Our target is a protein from Jannaschia annotated as a dephospho-CoA kinase/protein folding accessory domain-containing protein, and the chain shown may be just one domain of it. The site is a short strand with its neighbouring loops and a helix on either side.

The target sequence is: MSDDGLGQAPGRVDLMPHDPRWARAFETETRRLAKVMPPEAWLHHIGSASVPDLAAKPILDLALVARPEHHAALSVGLERSGYAARGERSGLLFIKTRNGRRTHNLHVYSPDAPELGEQIAFRDRLRADRTLRDAYAALKTDLARRVPRGDYAEAKGPIIRAALGR

We start from this 68-residue minibinder: METDDFLFKMFKEKFEQLENSEKYSLKEKYEFTKKPLKSYKPFLSKKDYEKYKKKLEEVEKLYKKEEK

Modelled complex:
């Protein structure tokens, strides 16, 4: 049984201290997915779990970047690799669960998707700026206790926009 | 141990494959590698990062001349 520290129970927002096993889980998943990726495709570790010293949900967030003509074949390969498609309006989202707990969110982006750049930029700001990281952690903790679950992602928008100069 | 070594080797191989490819335009090579270079910086030595950054800057200059 893999002990990568991942797994979020349904219907909960459990923020955990950063776990160094999450970086190793990213490498393990990159190795696992290498066989289904075309040569120009790349996998990025994004989201809060990619930031050392930042509390996060124990879910690995991945961005798989590939040209649109490869997206259908990637979907097949991802499903064979244990991912389930989540018919999202905003693009291709795949999830992986283990023992009923979500462990991975994998987003498929085209190379020019603006959302990809935003995810990487925000991650890099959090990695470099302890004050921003601590403020974001405090905001997430407060939001997990106070706002209805459906508002959680939207409520994080202002700090993300401020960090990106918006 | 092999974790960091794998990501470094993978980045190097993919970058060089794209750099040497005749299948992709200069603009495509730039766009396929710009974000990955930034994202994979933690897995590269400072020397290797600067090497690839310089290569990418040269590609950018060349394709921007072609667009004129």
């Amino acid at each position: 049984m893999s002990d990568d520290g991942l797994g979020q129970a349904p219907g909960r927002v459990d923020l955990m201290p950063h776990d160094p096993r999450w970086a190793r889980a990213f490498e393990t998943e990159t190795r696992r997915l290498a066989k289904v990726m075309p040569p120009e495709a790349w996998l990025h570790h994004i989201g809060s779990a990619s930031v050392p010293d930042l509390a996060a949900k124990p879910i690995l967030d991945l961005a798989l970047v590939a040209r649109p003509e490869h997206h259908a074949a990637l979907s097949v390969g991802l499903e064979r690799s244990g991912y389930a498609a989540r018919g999202e309006r905003s693009g291709l989202l795949f999830i992986k669960t283990r023992n009923g707990r979500r462990t991975h969110n994998l987003h498929v982006y085209s190379p020019d998707a603006p959302e990809l750049g935003e995810q990487i930029a925000f991650r890099d700001r959090l990695r470099a700026d302890r004050t921003l990281r601590d403020a974001y952690a405090a905001l997430k903790t407060d939001l997990a206790r106070r706002v209805p679950r459906g508002d959680y992602a939207e409520a994080k928008g202002p700090i993300i926009r401020a960090a990106l100069g918006r | 141990m092999e974790t960091d070594d794998f990501l470094f080797k993978m980045f190097k191989e993919k970058f060089e494959q794209l750099e040497n490819s005749e299948k992709y335009s200069l603009k495509e090579k730039y766009e396929f590698t710009k974000k990955p270079l930034k994202s994979y910086k933690p897995f590269l030595s400072k020397k290797d990062y600067e090497k690839y950054k310089k290569k990418l800057e040269e590609v950018e200059k060349l394709y921007k001349k072609e667009e004129k």

Every structure and binding outcome here is a computed prediction, not a measurement.

In the starting model, the binder's first helix runs past target F26, E27 and T30 toward W42. Its second helix crosses target W42 and H44 and reaches I120 and R123. Each trial edits the best design so far, which we call the reference, and is ranked against it.

The first trial is D4A/P36K/K38R, and it ranks lower, with no reliable placement on the target. Binder D4 sits near the like charge of target E27, so removing it looks harmless, and K38 only grazes target R123 and D124. Binder P36, however, rests against target W42 and H44. A long, charged lysine may fit poorly there, though we cannot separate the edits.

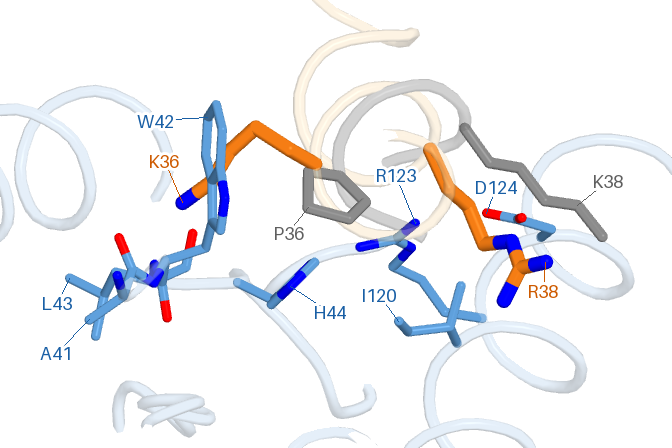
P36K and K38R overlaid on the earlier pose near target W42, H44, R123 and D124, with old side chains gray, new ones orange and target residues blue. Dashes in these pictures mark polar contacts in a single prediction; the discussion ignores those that don't recur across predictions.

Next comes T3I, which ranks far lower. Binder T3, early in the first helix, touches target E27 and hydrogen-bonds to it. Isoleucine keeps the branched shape but lacks the hydroxyl, and the model no longer docks convincingly. That suggests a preference for a small polar group beside this carboxylate.

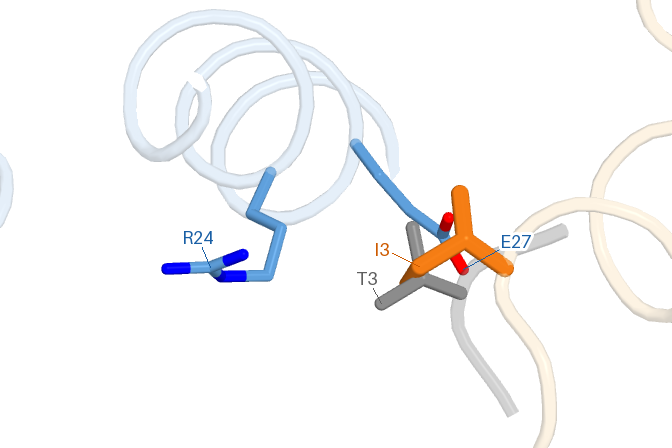
T3I overlaid on the earlier pose, beside target R24 and E27.

E2L/L7R/E28A also ranks far lower. Binder E2 has no lasting contact, but L7 lies against target F26, E27 and T30, and binder E28 forms a salt bridge with target R67. Putting a charge into the first contact, or removing one from the second, could explain why the pose becomes uncertain.

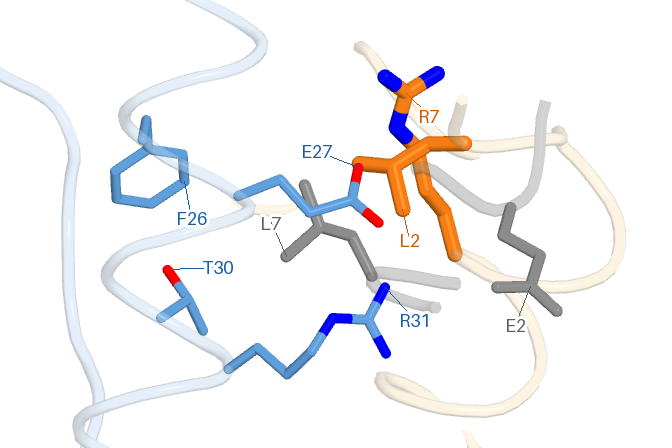
L7R and E2L overlaid on the earlier pose, with target F26, E27, T30 and R31.

With K35N, the design ranks far higher. In the second helix, binder K35 lies against target L116 and I120. Asparagine keeps only the I120 contact, and binder K38 now settles against I120 too. Plausibly a short, neutral side chain suits this hydrophobic patch better than a long, charged one. This variant becomes the reference.

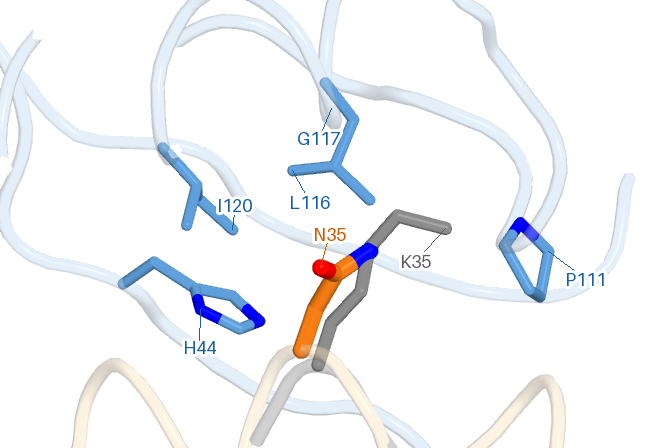
K35N among target H44, P111, L116, G117 and I120.

P42I leaves the ranking about where it is. Proline and isoleucine at this binder position both just brush target R127, so the interface hardly changes. We keep the reference.

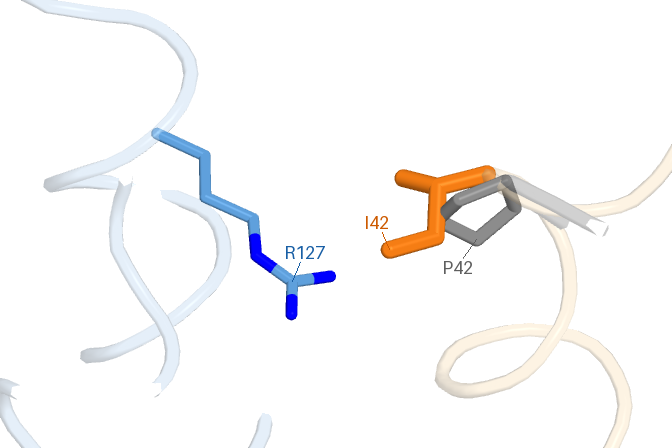
P42I beside target R127.

Now take K14Q/Y24K/E28D/P36A, which ranks far lower. In the reference, binder K14 hydrogen-bonds to the backbone of target P39 and A41 and leans on W42. Binder Y24 hydrogen-bonds to target E40 and touches R67, binder E28 pairs with R67, and P36 meets target W42 and H44. The variant has no dependable pose, and any of these changes could be responsible.

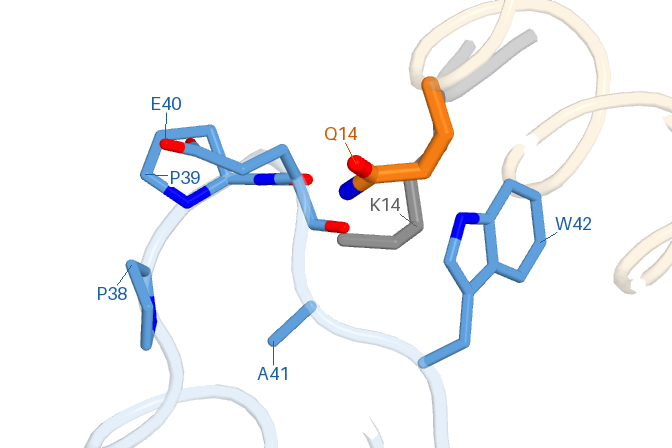
K14Q overlaid on the earlier pose, along target P38 through W42.

The combination L18I/S25T/K38Q/P42I ranks higher. Binder L18 has no lasting contact in the reference, whereas I18 reaches target E40 and W42. Binder Q38 trades the lysine's contact with target I120 for a hydrogen bond to D124. Binder T25 stays off the target, and I42 still only skims R127. Elsewhere, binder N35 picks up target L116, and the S39 backbone hydrogen-bonds to target R123. The contacts point to I18 and Q38, but neither is tested alone. All four edits go into the new reference.

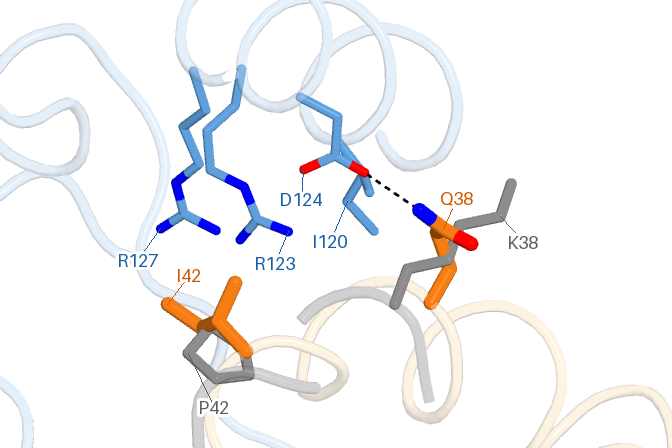
K38Q and P42I with target I120, R123, D124 and R127.

On its own, Y40L ranks far lower. Binder Y40 lays its ring against target W42 and hydrogen-bonds to the backbone of L43, and leucine does neither. The losses spread: binder L7 leaves target E27, I18 leaves W42, and the F32 backbone loses its hydrogen bond to W42. Binder I42 moves against target R127, which does not compensate. The tyrosine appears to hold both helices in register on the strand.

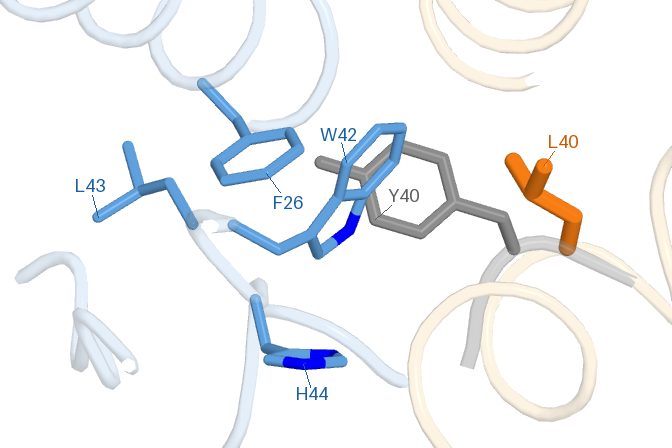
Y40L with target F26, W42, L43 and H44.

For F6M/K14P/I42F, the ranking is far lower and the docking unresolved. Binder F6 spreads across target E27, T30 and R31, and methionine lacks its flat face. Proline cannot replace the lysine's bonds to the target backbone and may kink the first helix. Binder I42 is peripheral, so the other edits are likelier causes.

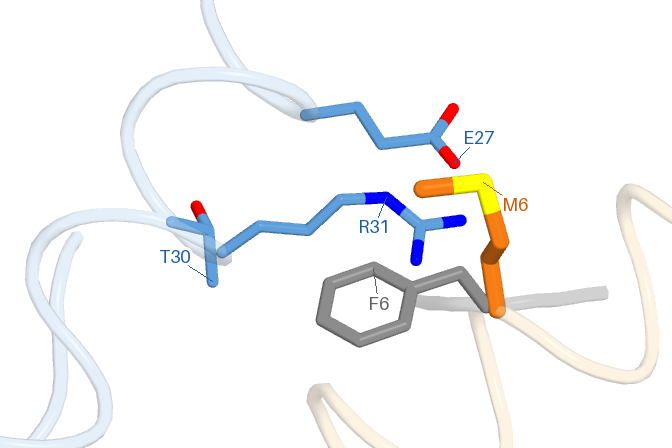
F6M overlaid on the earlier pose, against target E27, T30 and R31.

M1L ranks about the same. Neither residue at the binder's tip holds a contact with the target. Binder T3 regains its touch and hydrogen bond with target E27, yet the ranking does not respond, so that bond alone seems not to be decisive. The reference stays.

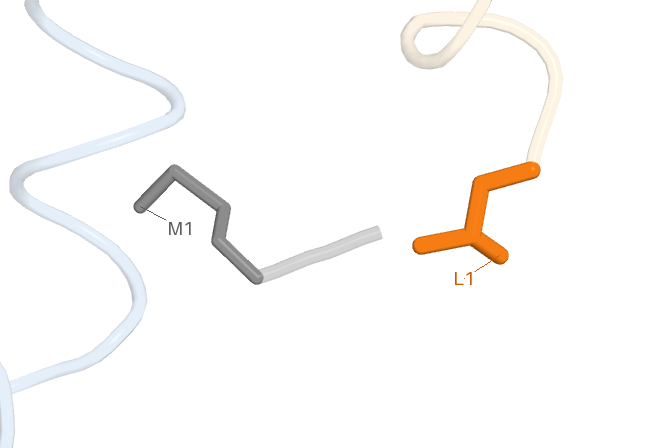
M1L with the old binder overlaid on the new pose and no target residue near enough to draw.

We turn to F6M/E28D/F32E, which ranks far lower and cannot be placed with confidence. Besides losing the F6 ring, the binder has less reach toward target R67 with aspartate at 28. Binder F32 nestles among target E40, R67 and P111, with its backbone hydrogen-bonded to W42. Glutamate removes that ring as well and would bring a like charge near E40. Each is a plausible cost.

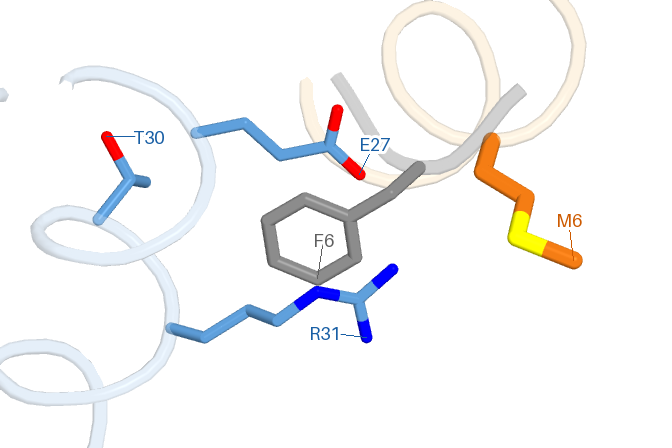
F6M overlaid on the earlier pose, next to target E27, T30 and R31.

F6L/E31R/F32Y ranks far lower too. Binder R31 forms a salt bridge with target D112, where the glutamate only grazed P111. Binder Y32 keeps the phenylalanine's contacts and adds a hydrogen bond to target R67. But binder L6 retains only target E27, and the pose shifts. Binder L7 loses target T30, F43 loses F26, and the bridge from E28 to R67 breaks. New polar bonds evidently need not make up for a disturbed fit.

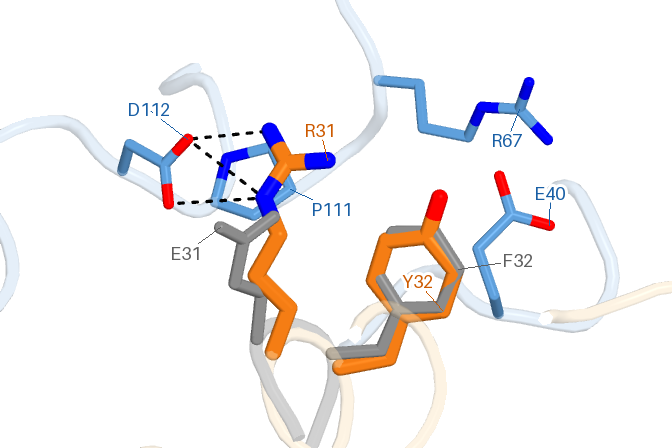
F32Y and E31R with target E40, R67, P111 and D112.

The next trial, E28I/P36S/Y40F, ranks far lower. Isoleucine cannot pair with target R67, serine offers less nonpolar surface to target W42 and H44, and phenylalanine lacks the hydroxyl to bond with the L43 backbone. No trustworthy pose remains. This fits a need for tyrosine at binder position 40, without isolating it.

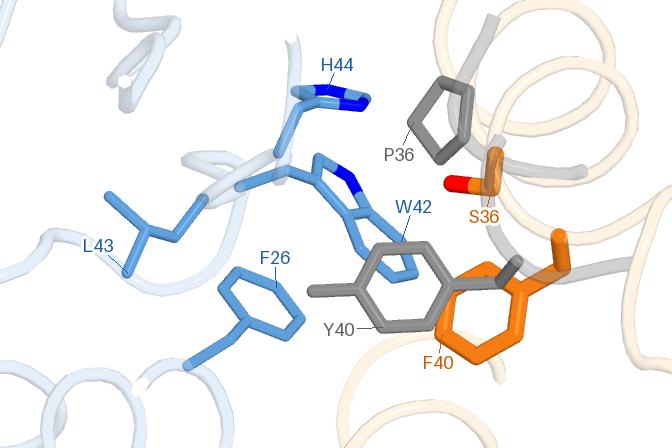
Y40F and P36S overlaid on the earlier pose, near target F26, W42, L43 and H44.

As a single edit, K14E ranks far lower, and the binding mode becomes uncertain. The binder's lysine donates hydrogen bonds to the backbone of target P39 and A41 while its chain rests on W42. Glutamate cannot donate them and would sit near acidic target E40. Since glutamine and proline here also appear in lower-ranking variants, the lysine's reach and positive charge probably both matter.

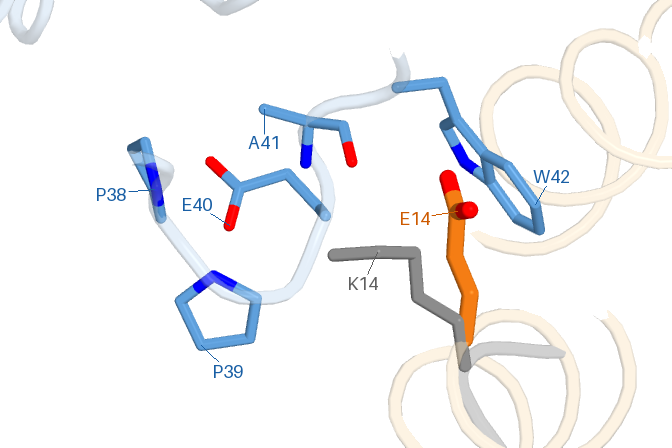
K14E overlaid on the earlier pose, beside target P39, E40, A41 and W42.

With L7F/T33L/F43Y, the design ranks higher. Binder F7 meets the same target residues as the leucine, F26, E27 and T30, and its larger ring may fill that surface better. Binder L33 now just reaches target W42, while Y43 touches F26 more lightly than the phenylalanine does. Binder T3 hydrogen-bonds to target E27 again, and K14 lets go of P39 but keeps A41. The credit belongs to the set, which we carry forward as the reference.

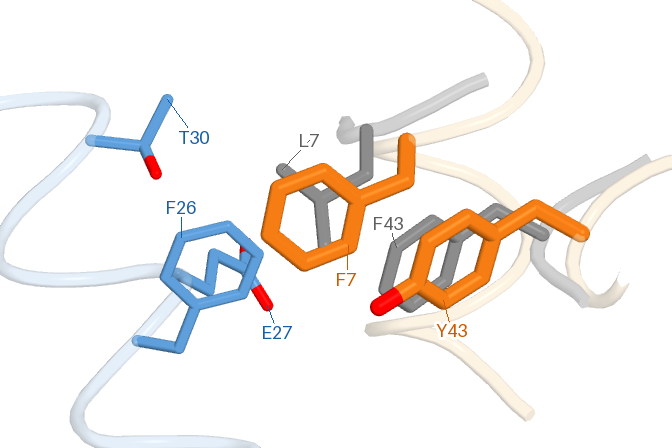
L7F and F43Y with target F26, E27 and T30.

T3I/F7L/F32Q/K65E ranks far lower, with no credible docking. It removes the binder's hydroxyl beside target E27, its ring by F26 and its ring among E40, R67 and P111. Binder K65, in the third helix, has no lasting target contact. T3I is already costly alone, so we learn little about the others.

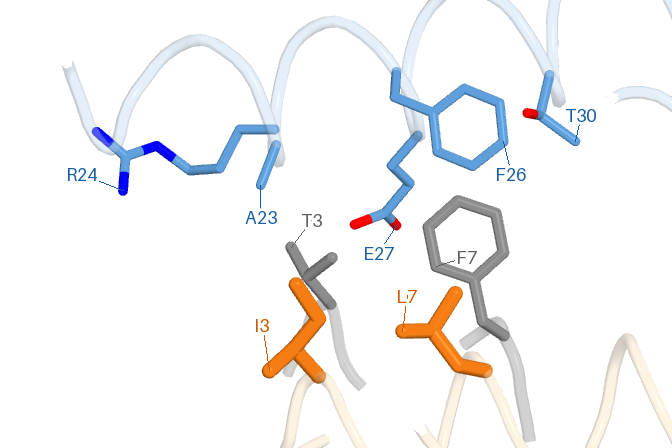
T3I and F7L overlaid on the earlier pose, near target A23, R24, F26, E27 and T30.

K14E/F15K/K23A ranks far lower as well, and its placement is unsettled. Binder F15 and K23 make only glancing contact with target W42 and P39, respectively. Glutamate again displaces the lysine that bonds to the target's A41 backbone, which may be explanation enough.

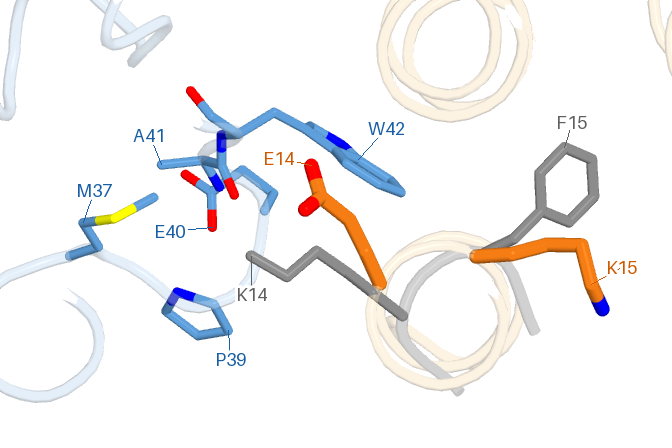
K14E and F15K overlaid on the earlier pose, around target M37, P39, E40, A41 and W42.

The best design overall is therefore the reference reached with L7F/T33L/F43Y, which also carries K35N and L18I/S25T/K38Q/P42I. It ranks far higher than the start, and its interface is predicted with confidence.

Its sequence is: METDDFFFKMFKEKFEQIENSEKYTLKEKYEFLKNPLQSYKIYLSKKDYEKYKKKLEEVEKLYKKEEK

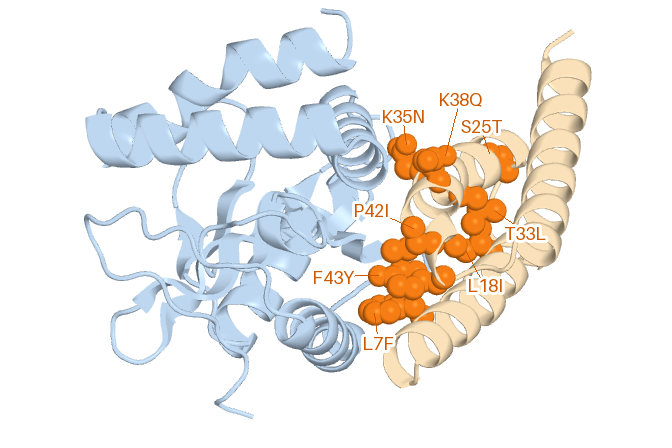
The final complex, with the target pale blue, the binder pale orange and side chains that differ from the start as orange spheres.

So what does this target want? The predictions favor a binder gathered around target W42, using F11, K14, I18, P36 and Y40. Single edits argue most clearly for a lysine at binder position 14 and a tyrosine at 40, both bonding to the target backbone, along with a small polar threonine at 3 and a short, neutral asparagine at 35.

Contacts and combined edits give more tentative support to phenylalanines at binder positions 6 and 7 against the target helix bearing F26 and T30, and at 32 beside target P111. Around them, the favored design pairs binder Y24 with target E40, E28 with R67, Q38 with D124, and S39 with H44 and R123.

The predictions disfavor an acid at binder position 14, leucine at 40, isoleucine at 3 and lysine at 35. They also caution against giving up the aromatic contacts or P36, or adding polar bonds at the expense of the overall fit.